# Substitutions in a minibinder against a Pseudoduganella outer membrane beta-barrel protein

An arginine beside a largely nonpolar stretch of strands marks the binding site on the target, an outer membrane beta-barrel protein from Pseudoduganella. All structures and binding changes described here are computational predictions, not experimental observations.

Target sequence: MIKHIAAAALMAATSFTATAAEPVSYYVGADTGVTRVNDYSNDNSYGVFAGVKVNQNVALEAGYRELGRFPAYSYGFFKAKQTAISLIGSAPVGAVSVFGRIGFNTIKVETRAGNGNDDGLLLGVGVSYNINKQISARVEYQRPSSDSKNLSVGVSYAF

Starting binder, 87 residues: DDDDDDEDAEEEDEIMKALFAFILEQVKAGNNPYGNPYGPPYPGDYFSLEEAEEIVSAFFDEVLKLRKEQKKKKRSIFKMVKKILKQ

Computed backbone of the complex, before any changes:
């Protein structure tokens, strides 16, 4: 259940914010990309995310993404939405950083006949670039489920 | 034979292990990557190394627990859609 991971991350971040005089760096961002389901159906995705830096190279991130709309056999379309909590580690490689993501996500499916959801492992890899001290861009390839993939471009603002 | 159905899960577990090791290395590198004993503490350090390692380990332990639960249930967007539509 993603709620337990989210609760642990929130409690850790809240505790240090409440007790530390040192600045805690947060960031927010948005992304857009393409989700492919079952290797034959794709659609545009749009997401938002927010995170807290654990140190210079590691962050905890929560995100929400509309993965898209996809054919539901002869019953029209289904919509898929993702809610995720992740740990991200980055390593600088010259002017860019390479990063990896481990997390857990809930995918919600909505059809005209009903809704469902399920939790699963979230994996991702990508490359990021600091445009300046506050603004970063990234390209990421994620595997939200066994039959879905997402390739996204995002921007973030640190504060 | 269930072994063929587990190939994707085994690959995912290998990738997960590699990514965890990578992230743990970045925890250590990020909390004073140059190790300068003569300078002042880096004012941008967000958590101590011990705190950062605890956060990362706790997060990974939860992911591993949830992953074990997931392996008992095959997870697929299309399987979920099929179940909904067969009502």
């Amino acid at each position: 259940m993603i709620k337990h991971i989210a609760a642990a991350a929130l409690m850790a971040a809240t505790s240090f914010t409440a007790t530390a005089a040192e600045p805690v760096s947060y960031y927010v961002g948005a992304d857009t990309g393409v989700t492919r389901v079952n290797d034959y159906s794709n659609d545009n995705s749009y997401g938002v995310f927010a995170g807290v830096k654990v140190n210079q190279n590691v962050a905890l991130e929560a995100g929400y993404r509309e993965l898209g709309r996809f054919p539901a056999y002869s019953y029209g379309f289904f919509k898929a939405k993702q809610t995720a909590i992740s740990l991200i580690g980055s390593a600088p490689v010259g002017a860019v950083s390479v990063f990896g993501r481990i997390g857990f996500n809930t995918i919600k499916v909505e059809t005209r006949a009903g809704n469902g959801n399920d939790d699963g492992l979230l994996l991702g890899v990508g490359v990021s670039y600091n445009i300046n001290k506050q603004i970063s861009a990234r390209v990421e390839y994620q595997r939200p489920s066994s039959d879905s993939k997402n390739l996204s471009v995002g921007v973030s603002y640190a504060f | 034979d269930d072994d063929d159905d587990d190939e994707d899960a085994e690959e995912e577990d290998e990738i997960m292990k590699a990514l965890f090791a990578f992230i743990l290395e970045q925890v250590k590198a990020g909390n004073n990557p140059y190790g300068n004993p003569y300078g002042p503490p880096y004012p941008g350090d967000y958590f101590s190394l011990e705190e950062a390692e605890e956060i990362v380990s706790a997060f990974f332990d939860e992911v591993l627990k949830l992953r074990k639960e997931q392996k008992k249930k095959k997870r697929s967007i299309f399987k979920m859609v099929k179940k909904i539509l067969k009502q």

Binder helix 1 forms a salt bridge with that arginine, target R143, and lies across the strands, as does helix 2. Helix 3 reaches further strands and loops. Each trial alters the parent, the best design so far, and substituted positions always belong to the binder.

Trial 1. The substitutions are F22I and M80A. F22 rests on target G89, A91 and F99, and M80 on target V109, G116 and N117. The variant underperforms in silico. I22 has no stable partner, and A80 only grazes target V109 and N117. Both smaller side chains give up packing, so either could be responsible.

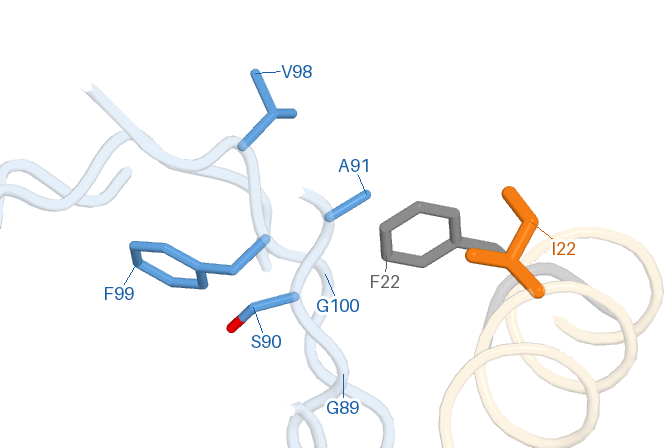
F22I near target G89, A91 and F99, with the old side chain gray, the new one orange and target residues blue. Throughout, dashed lines are the polar contacts of just the one model drawn; only those that persist from model to model count as bonds in the text.

Trial 2. F22Y adds a hydroxyl to the same ring, while V56T alters a valine touching target L87. Computed binding goes down sharply. No reliable pose emerges, so new contacts cannot be assigned. Placing hydroxyls against nonpolar surface may be costly, because they shed water without necessarily finding another partner.

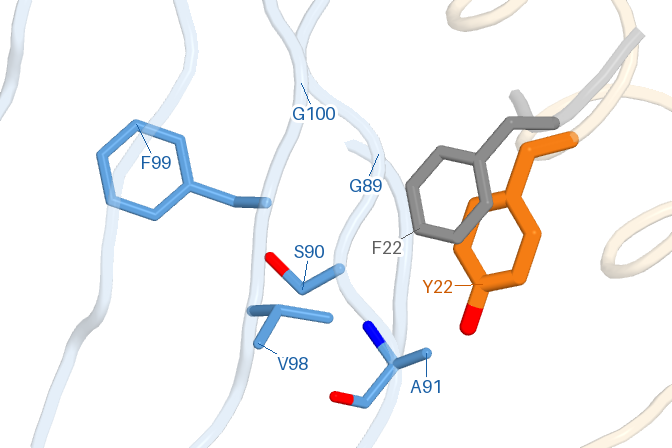
F22Y, laid onto the parent's pose, near target G89, A91 and F99.

Trial 3. E12T replaces the glutamate that pairs with target R143 and touches target L123, and Y46F a loop tyrosine against target V54 and N55. The design scores below the parent. T12 hydrogen-bonds to target R143, and F46 moves to target S25. The lost charge pair is a plausible cause, as is the altered loop contact.

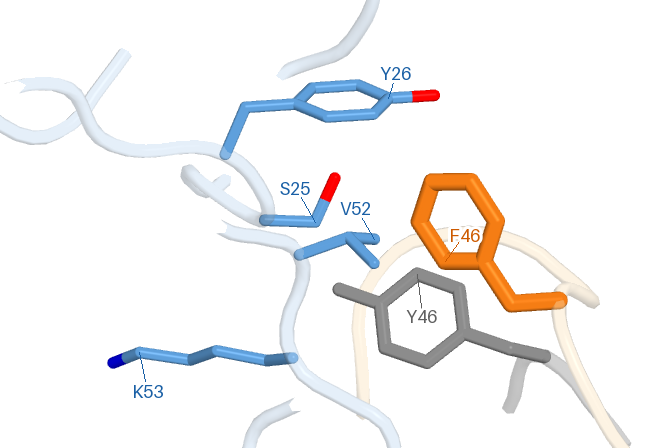
Y46F near target S25 and Y26, with the parent laid onto the new pose.

Trial 4. F22I again removes the ring from target G89, A91 and F99, now alongside E62S, at a glutamate touching target I5. The pair is predicted to impair binding. I22 again finds no lasting contact, and S62 merely brushes target I5 and A8. The repetition suggests that beta-branched isoleucine cannot replace the ring, although neither trial isolates it.

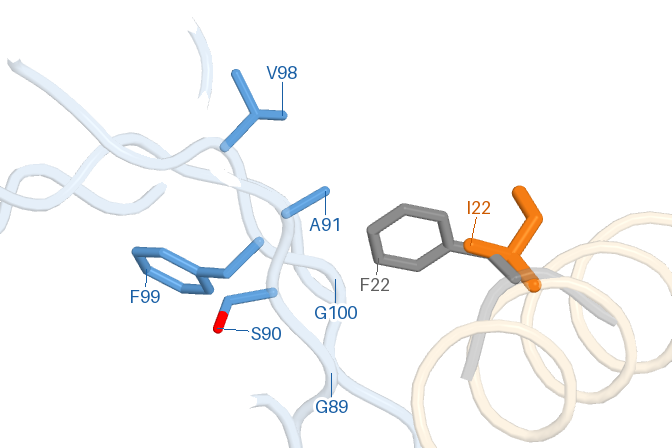
F22I beside target G89, S90, A91 and F99.

Trial 5. Y46W and L66Y enlarge two side chains. Y46 contacts target V54 and N55, and L66 contacts target M1, I5 and F104. This variant scores far below the parent. W46 shifts to target P23, while Y66 retains only target F104. The bulkier rings may fit poorly where their predecessors sat.

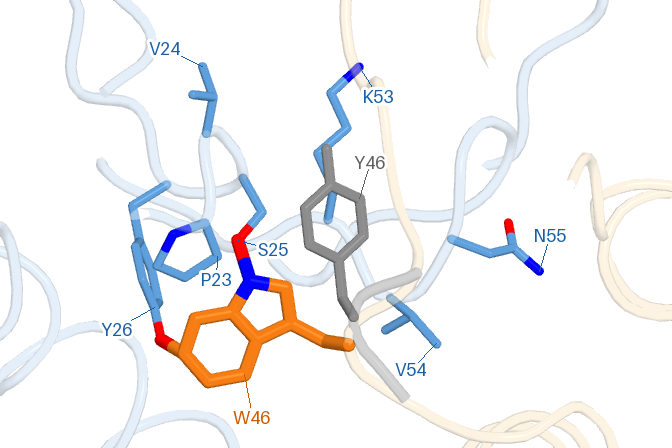
Y46W with target P23, V54 and N55.

Trial 6. R75F replaces a loop arginine against target D118, and V81L lengthens a helix 3 valine against target F78. Computed binding goes up, and both substitutions carry forward. F75 stays on target D118, L81 adds target V109, and binder I77 gains a backbone hydrogen bond to target D118. Leucine's longer reach may seat helix 3 better, but either substitution could contribute.

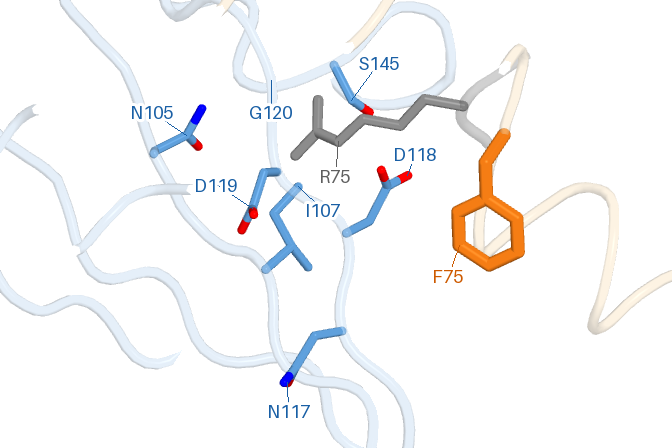
R75F with target I107, D118 and D119.

Trial 7. F22N and I23L change neighbors in helix 1, where F22 covers target G89, A91 and F99 and I23 meets target L87 and I102. The variant underperforms markedly in silico. N22 disengages, while L23 keeps target L87 but trades target I102 for V58 and G89. A small amide probably cannot supply the ring's packing, though the leucine may share the cost.

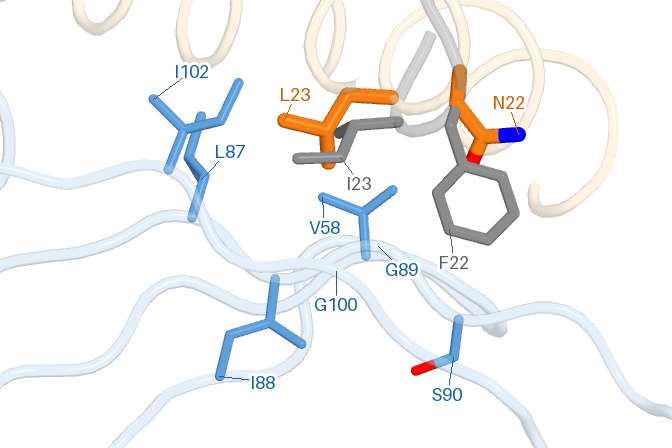
F22N and I23L among target V58, L87, G89 and I102.

Trial 8. Q26A trims a glutamine lying over target G89, S90 and A91, and E51R reverses a charge beside target F16. Computed binding is essentially unchanged, and the parent stays. A26 touches target G89 and hydrogen-bonds through its backbone to target N57, while R51 still meets target F16. Neither original side chain appears essential.

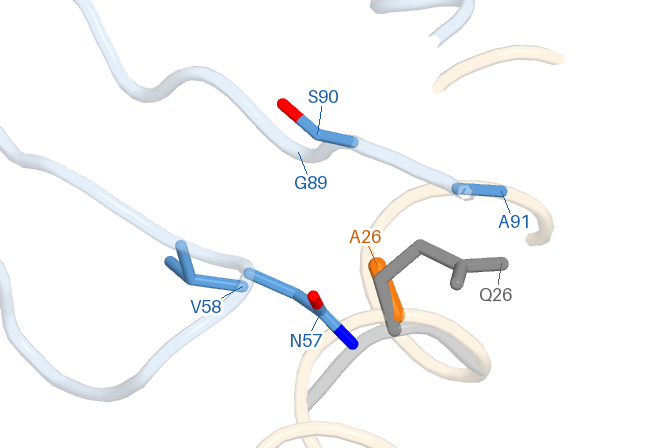
Q26A with target N57, G89, S90 and A91.

Trial 9. L66V shortens a leucine touching target M1, H4, I5 and F104, and L85E replaces one against target A72, Y73 and Y75. The design outperforms the parent in silico and replaces it. V66 contacts target F104 and G120, and binder F59 and V63 gain strand contacts. E85 hydrogen-bonds to the backbone of target Y73 and, through its own backbone, to target S74. Closer seating of helix 2, the new polar bonds, or both may explain the gain.

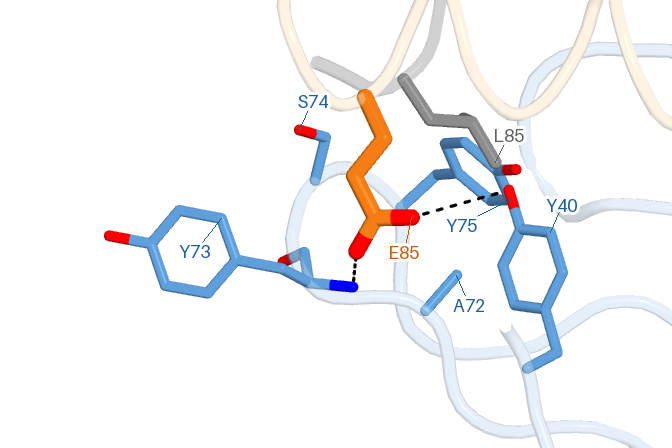
L85E beside target A72, Y73, S74 and Y75.

Trial 10. Q26M changes the glutamine over target G89, S90 and A91, and F47L a loop ring against target F16 and V54. The variant scores level with the parent and is not kept. M26 preserves the packing and the backbone bond to target N57, whereas L47 only skims target V54. As in trial 8, position 26 seems tolerant, perhaps because that bond needs no particular side chain.

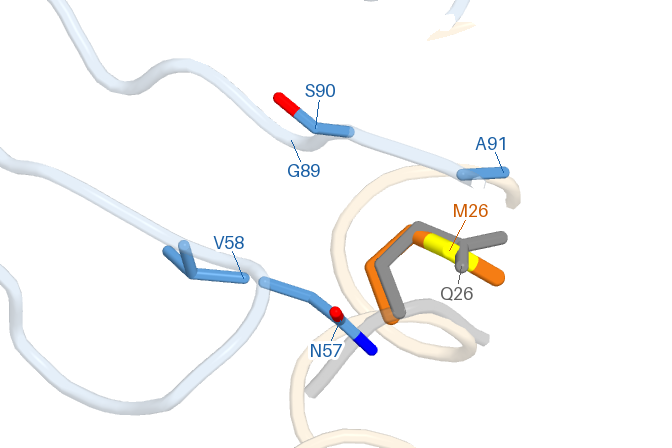
Q26M with target N57, G89, S90 and A91.

Trial 11. The substitutions are V63W and I77H. V63 sits on target I102, G103 and F104, and I77 on target V109, G116 and D118. Computed binding drops steeply. W63 adds target L121, and H77 bonds to the backbone of target N117 while losing the backbone bond to target D118. Binder E12, I15 and M16 lose contacts, suggesting that the added bulk disturbs helix 1.

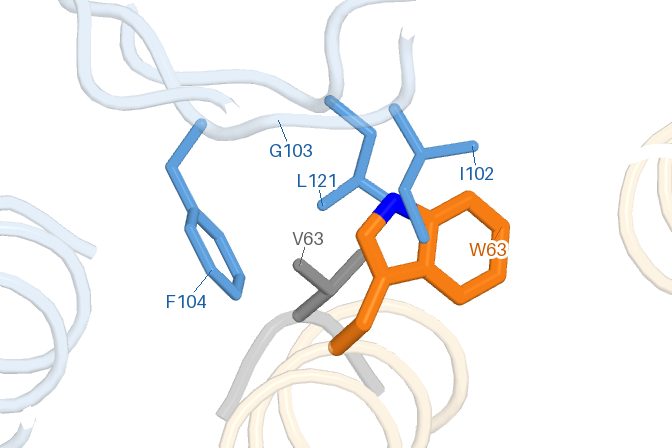
V63W against target I102, G103, F104 and L121.

Trial 12. D8E and K82H alter two salt-bridging residues, with D8 paired to target R143 and K82 to target D39. The combination is predicted to impair binding severely. E8 scarcely reaches target S146, and H82 holds no contact, also losing a backbone bond to target Y40. Breaking charge pairs at both ends of the binder is the likely cause, even though position 8 stays acidic.

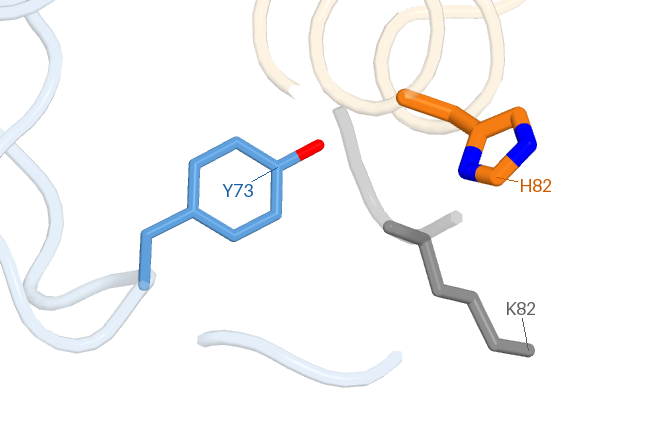
K82H with target Y73, the parent laid onto the new pose.

Trial 13. I15L changes an isoleucine on target L123, and Q70G removes a side chain that touches target G120 and bonds to the backbone of target L121. The design falls far below the parent in silico. Neither new residue keeps a stable contact, and the pose shifts. Besides removing that bond, glycine may loosen helix 2.

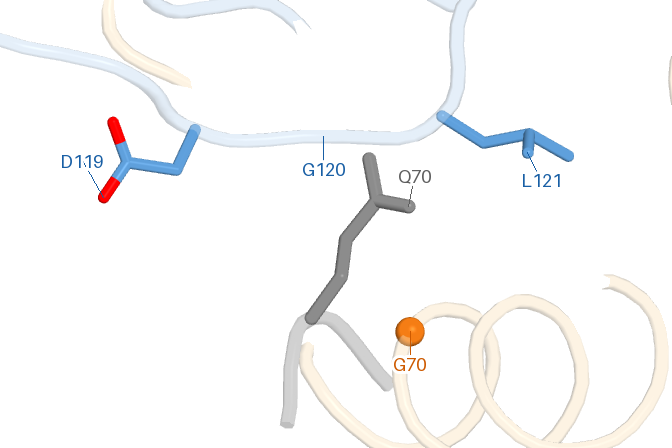
Q70G near target D119, G120 and L121.

Trial 14. E51K changes a glutamate that now has no steady partner, and F75W enlarges the ring on target D118. Computed binding goes down. K51 remains unengaged, while W75 spreads onto target I107, D119, G120 and S145. Binder S76 loses its bond to target D147 and binder I77 leaves target V109, so the larger ring may gain contacts at its neighbors' expense.

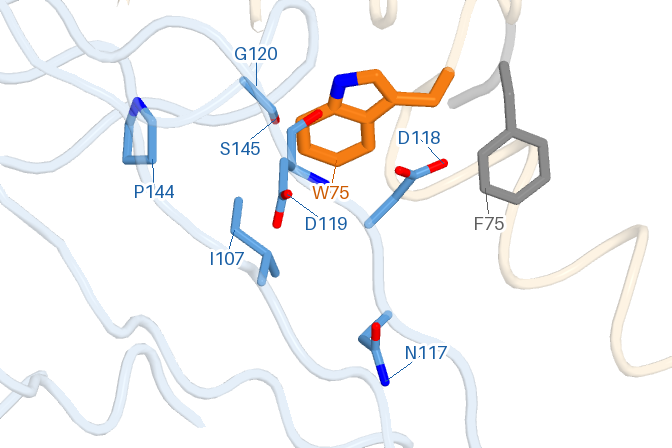
F75W among target I107, D118, D119, G120 and S145.

Trial 15. S76K replaces the loop serine hydrogen-bonded to target D147, and E85S the glutamate bonded to target Y73 and S74. The variant scores below the parent. K76 lies against target S146 and D147 without forming a salt bridge, and S85 moves to target Y75. Loss of the original hydrogen bonds probably outweighs these replacements.

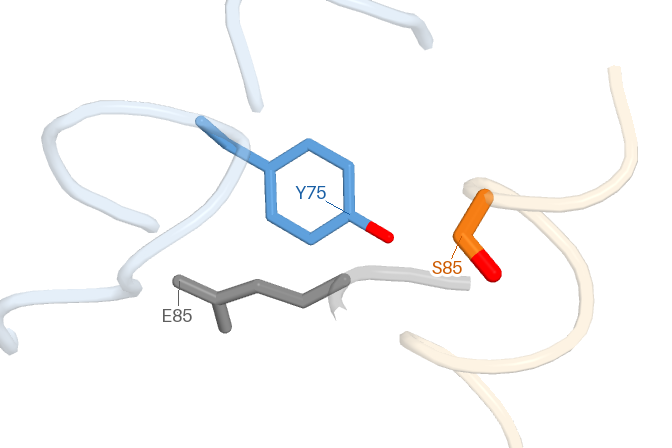
E85S beside target Y75, with the parent laid onto the new pose.

Trial 16. S76N and K82H change the serine bonded to target D147 and the lysine engaging target D39 and Y40. They are predicted to impair binding. N76 touches target D147 without the hydrogen bond, and H82 is again detached. Shorter and mostly neutral, histidine seems a poor substitute for this lysine, although it is never tested alone.

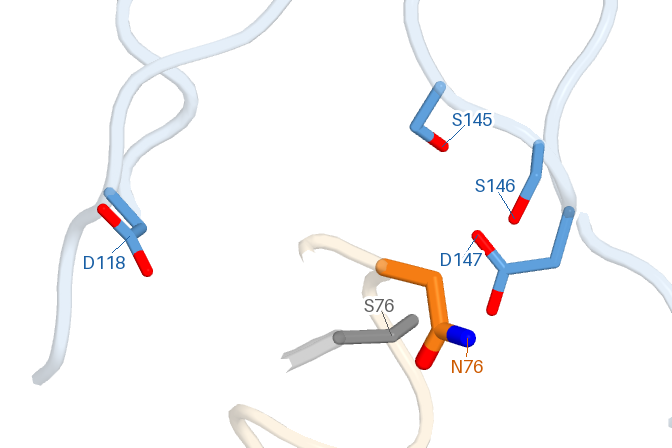
S76N near target S145, S146 and D147.

Trial 17. L19W enlarges a leucine on target I102 and L123, and F75H makes the ring on target D118 polar. The design underperforms by a wide margin in silico. W19 reaches target G100 and V125 and bonds to the backbone of target R101, while H75 bonds to target D119 and S146. These gains do not explain the result, though contacts lost by binder E12, F22 and F59 hint at a poorer overall fit.

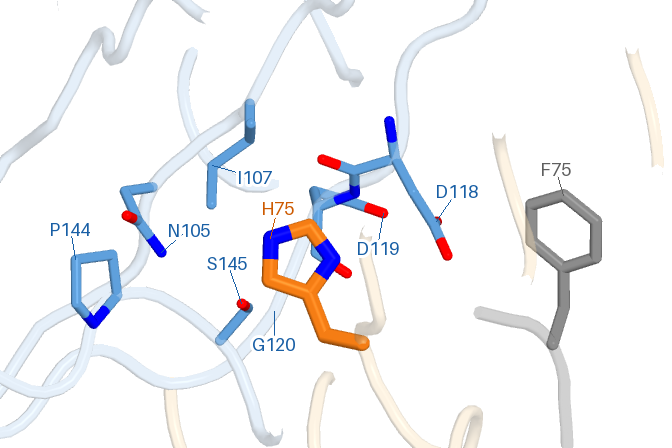
F75H among target D118, D119 and S145, with the parent laid onto the new pose.

Trial 18. D8W replaces the aspartate paired with target R143, and I77N the isoleucine on target V109, G116 and D118. Computed binding goes down. W8 touches target R143 but cannot form the salt bridge. N77 keeps the same neighbors and adds a bond to the backbone of target G116, which may not repay the loss of charge at 8 and nonpolar surface at 77.

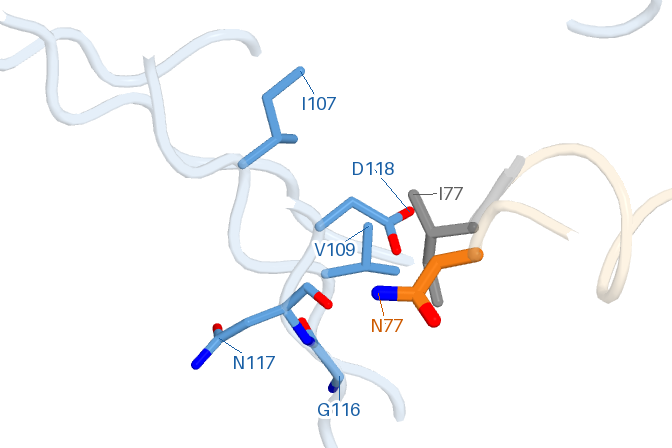
I77N with target V109, G116 and D118.

The best design is that of trial 9, which carries L66V, R75F, V81L and L85E and scores far above the start in silico.

Final sequence: DDDDDDEDAEEEDEIMKALFAFILEQVKAGNNPYGNPYGPPYPGDYFSLEEAEEIVSAFFDEVLKVRKEQKKKKFSIFKMLKKIEKQ

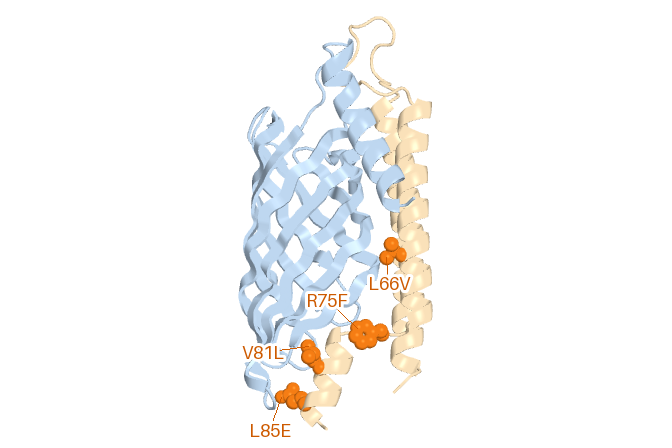
The final complex, with the target pale blue, the binder pale orange and side chains that differ from the start as orange spheres.

Because every trial pairs two substitutions, preferences at single positions remain inferences. The predictions favor a nonpolar face against the target's strands, built from binder I15, L19, F22, I23, V56, F59, V63 and V66. Phenylalanine at 22 has the most consistent support, since every variant replacing it scores lower. Binder positions 26 and 47 appear more tolerant.

Around that face, the predictions favor well-placed polar groups: binder D8 and E12 against target R143, binder K82 against target D39, and hydrogen bonds from binder Q70, S76 and E85 to target L121, D147 and Y73, respectively. In and just before helix 3, they favor nonpolar binder F75, I77 and L81.

The changes to avoid are those that break these salt bridges, put polar groups on the nonpolar face, or add excess bulk. Every variant with tryptophan at binder position 8, 19, 46, 63 or 75 is predicted to bind less well, even where the new ring touches more of the target.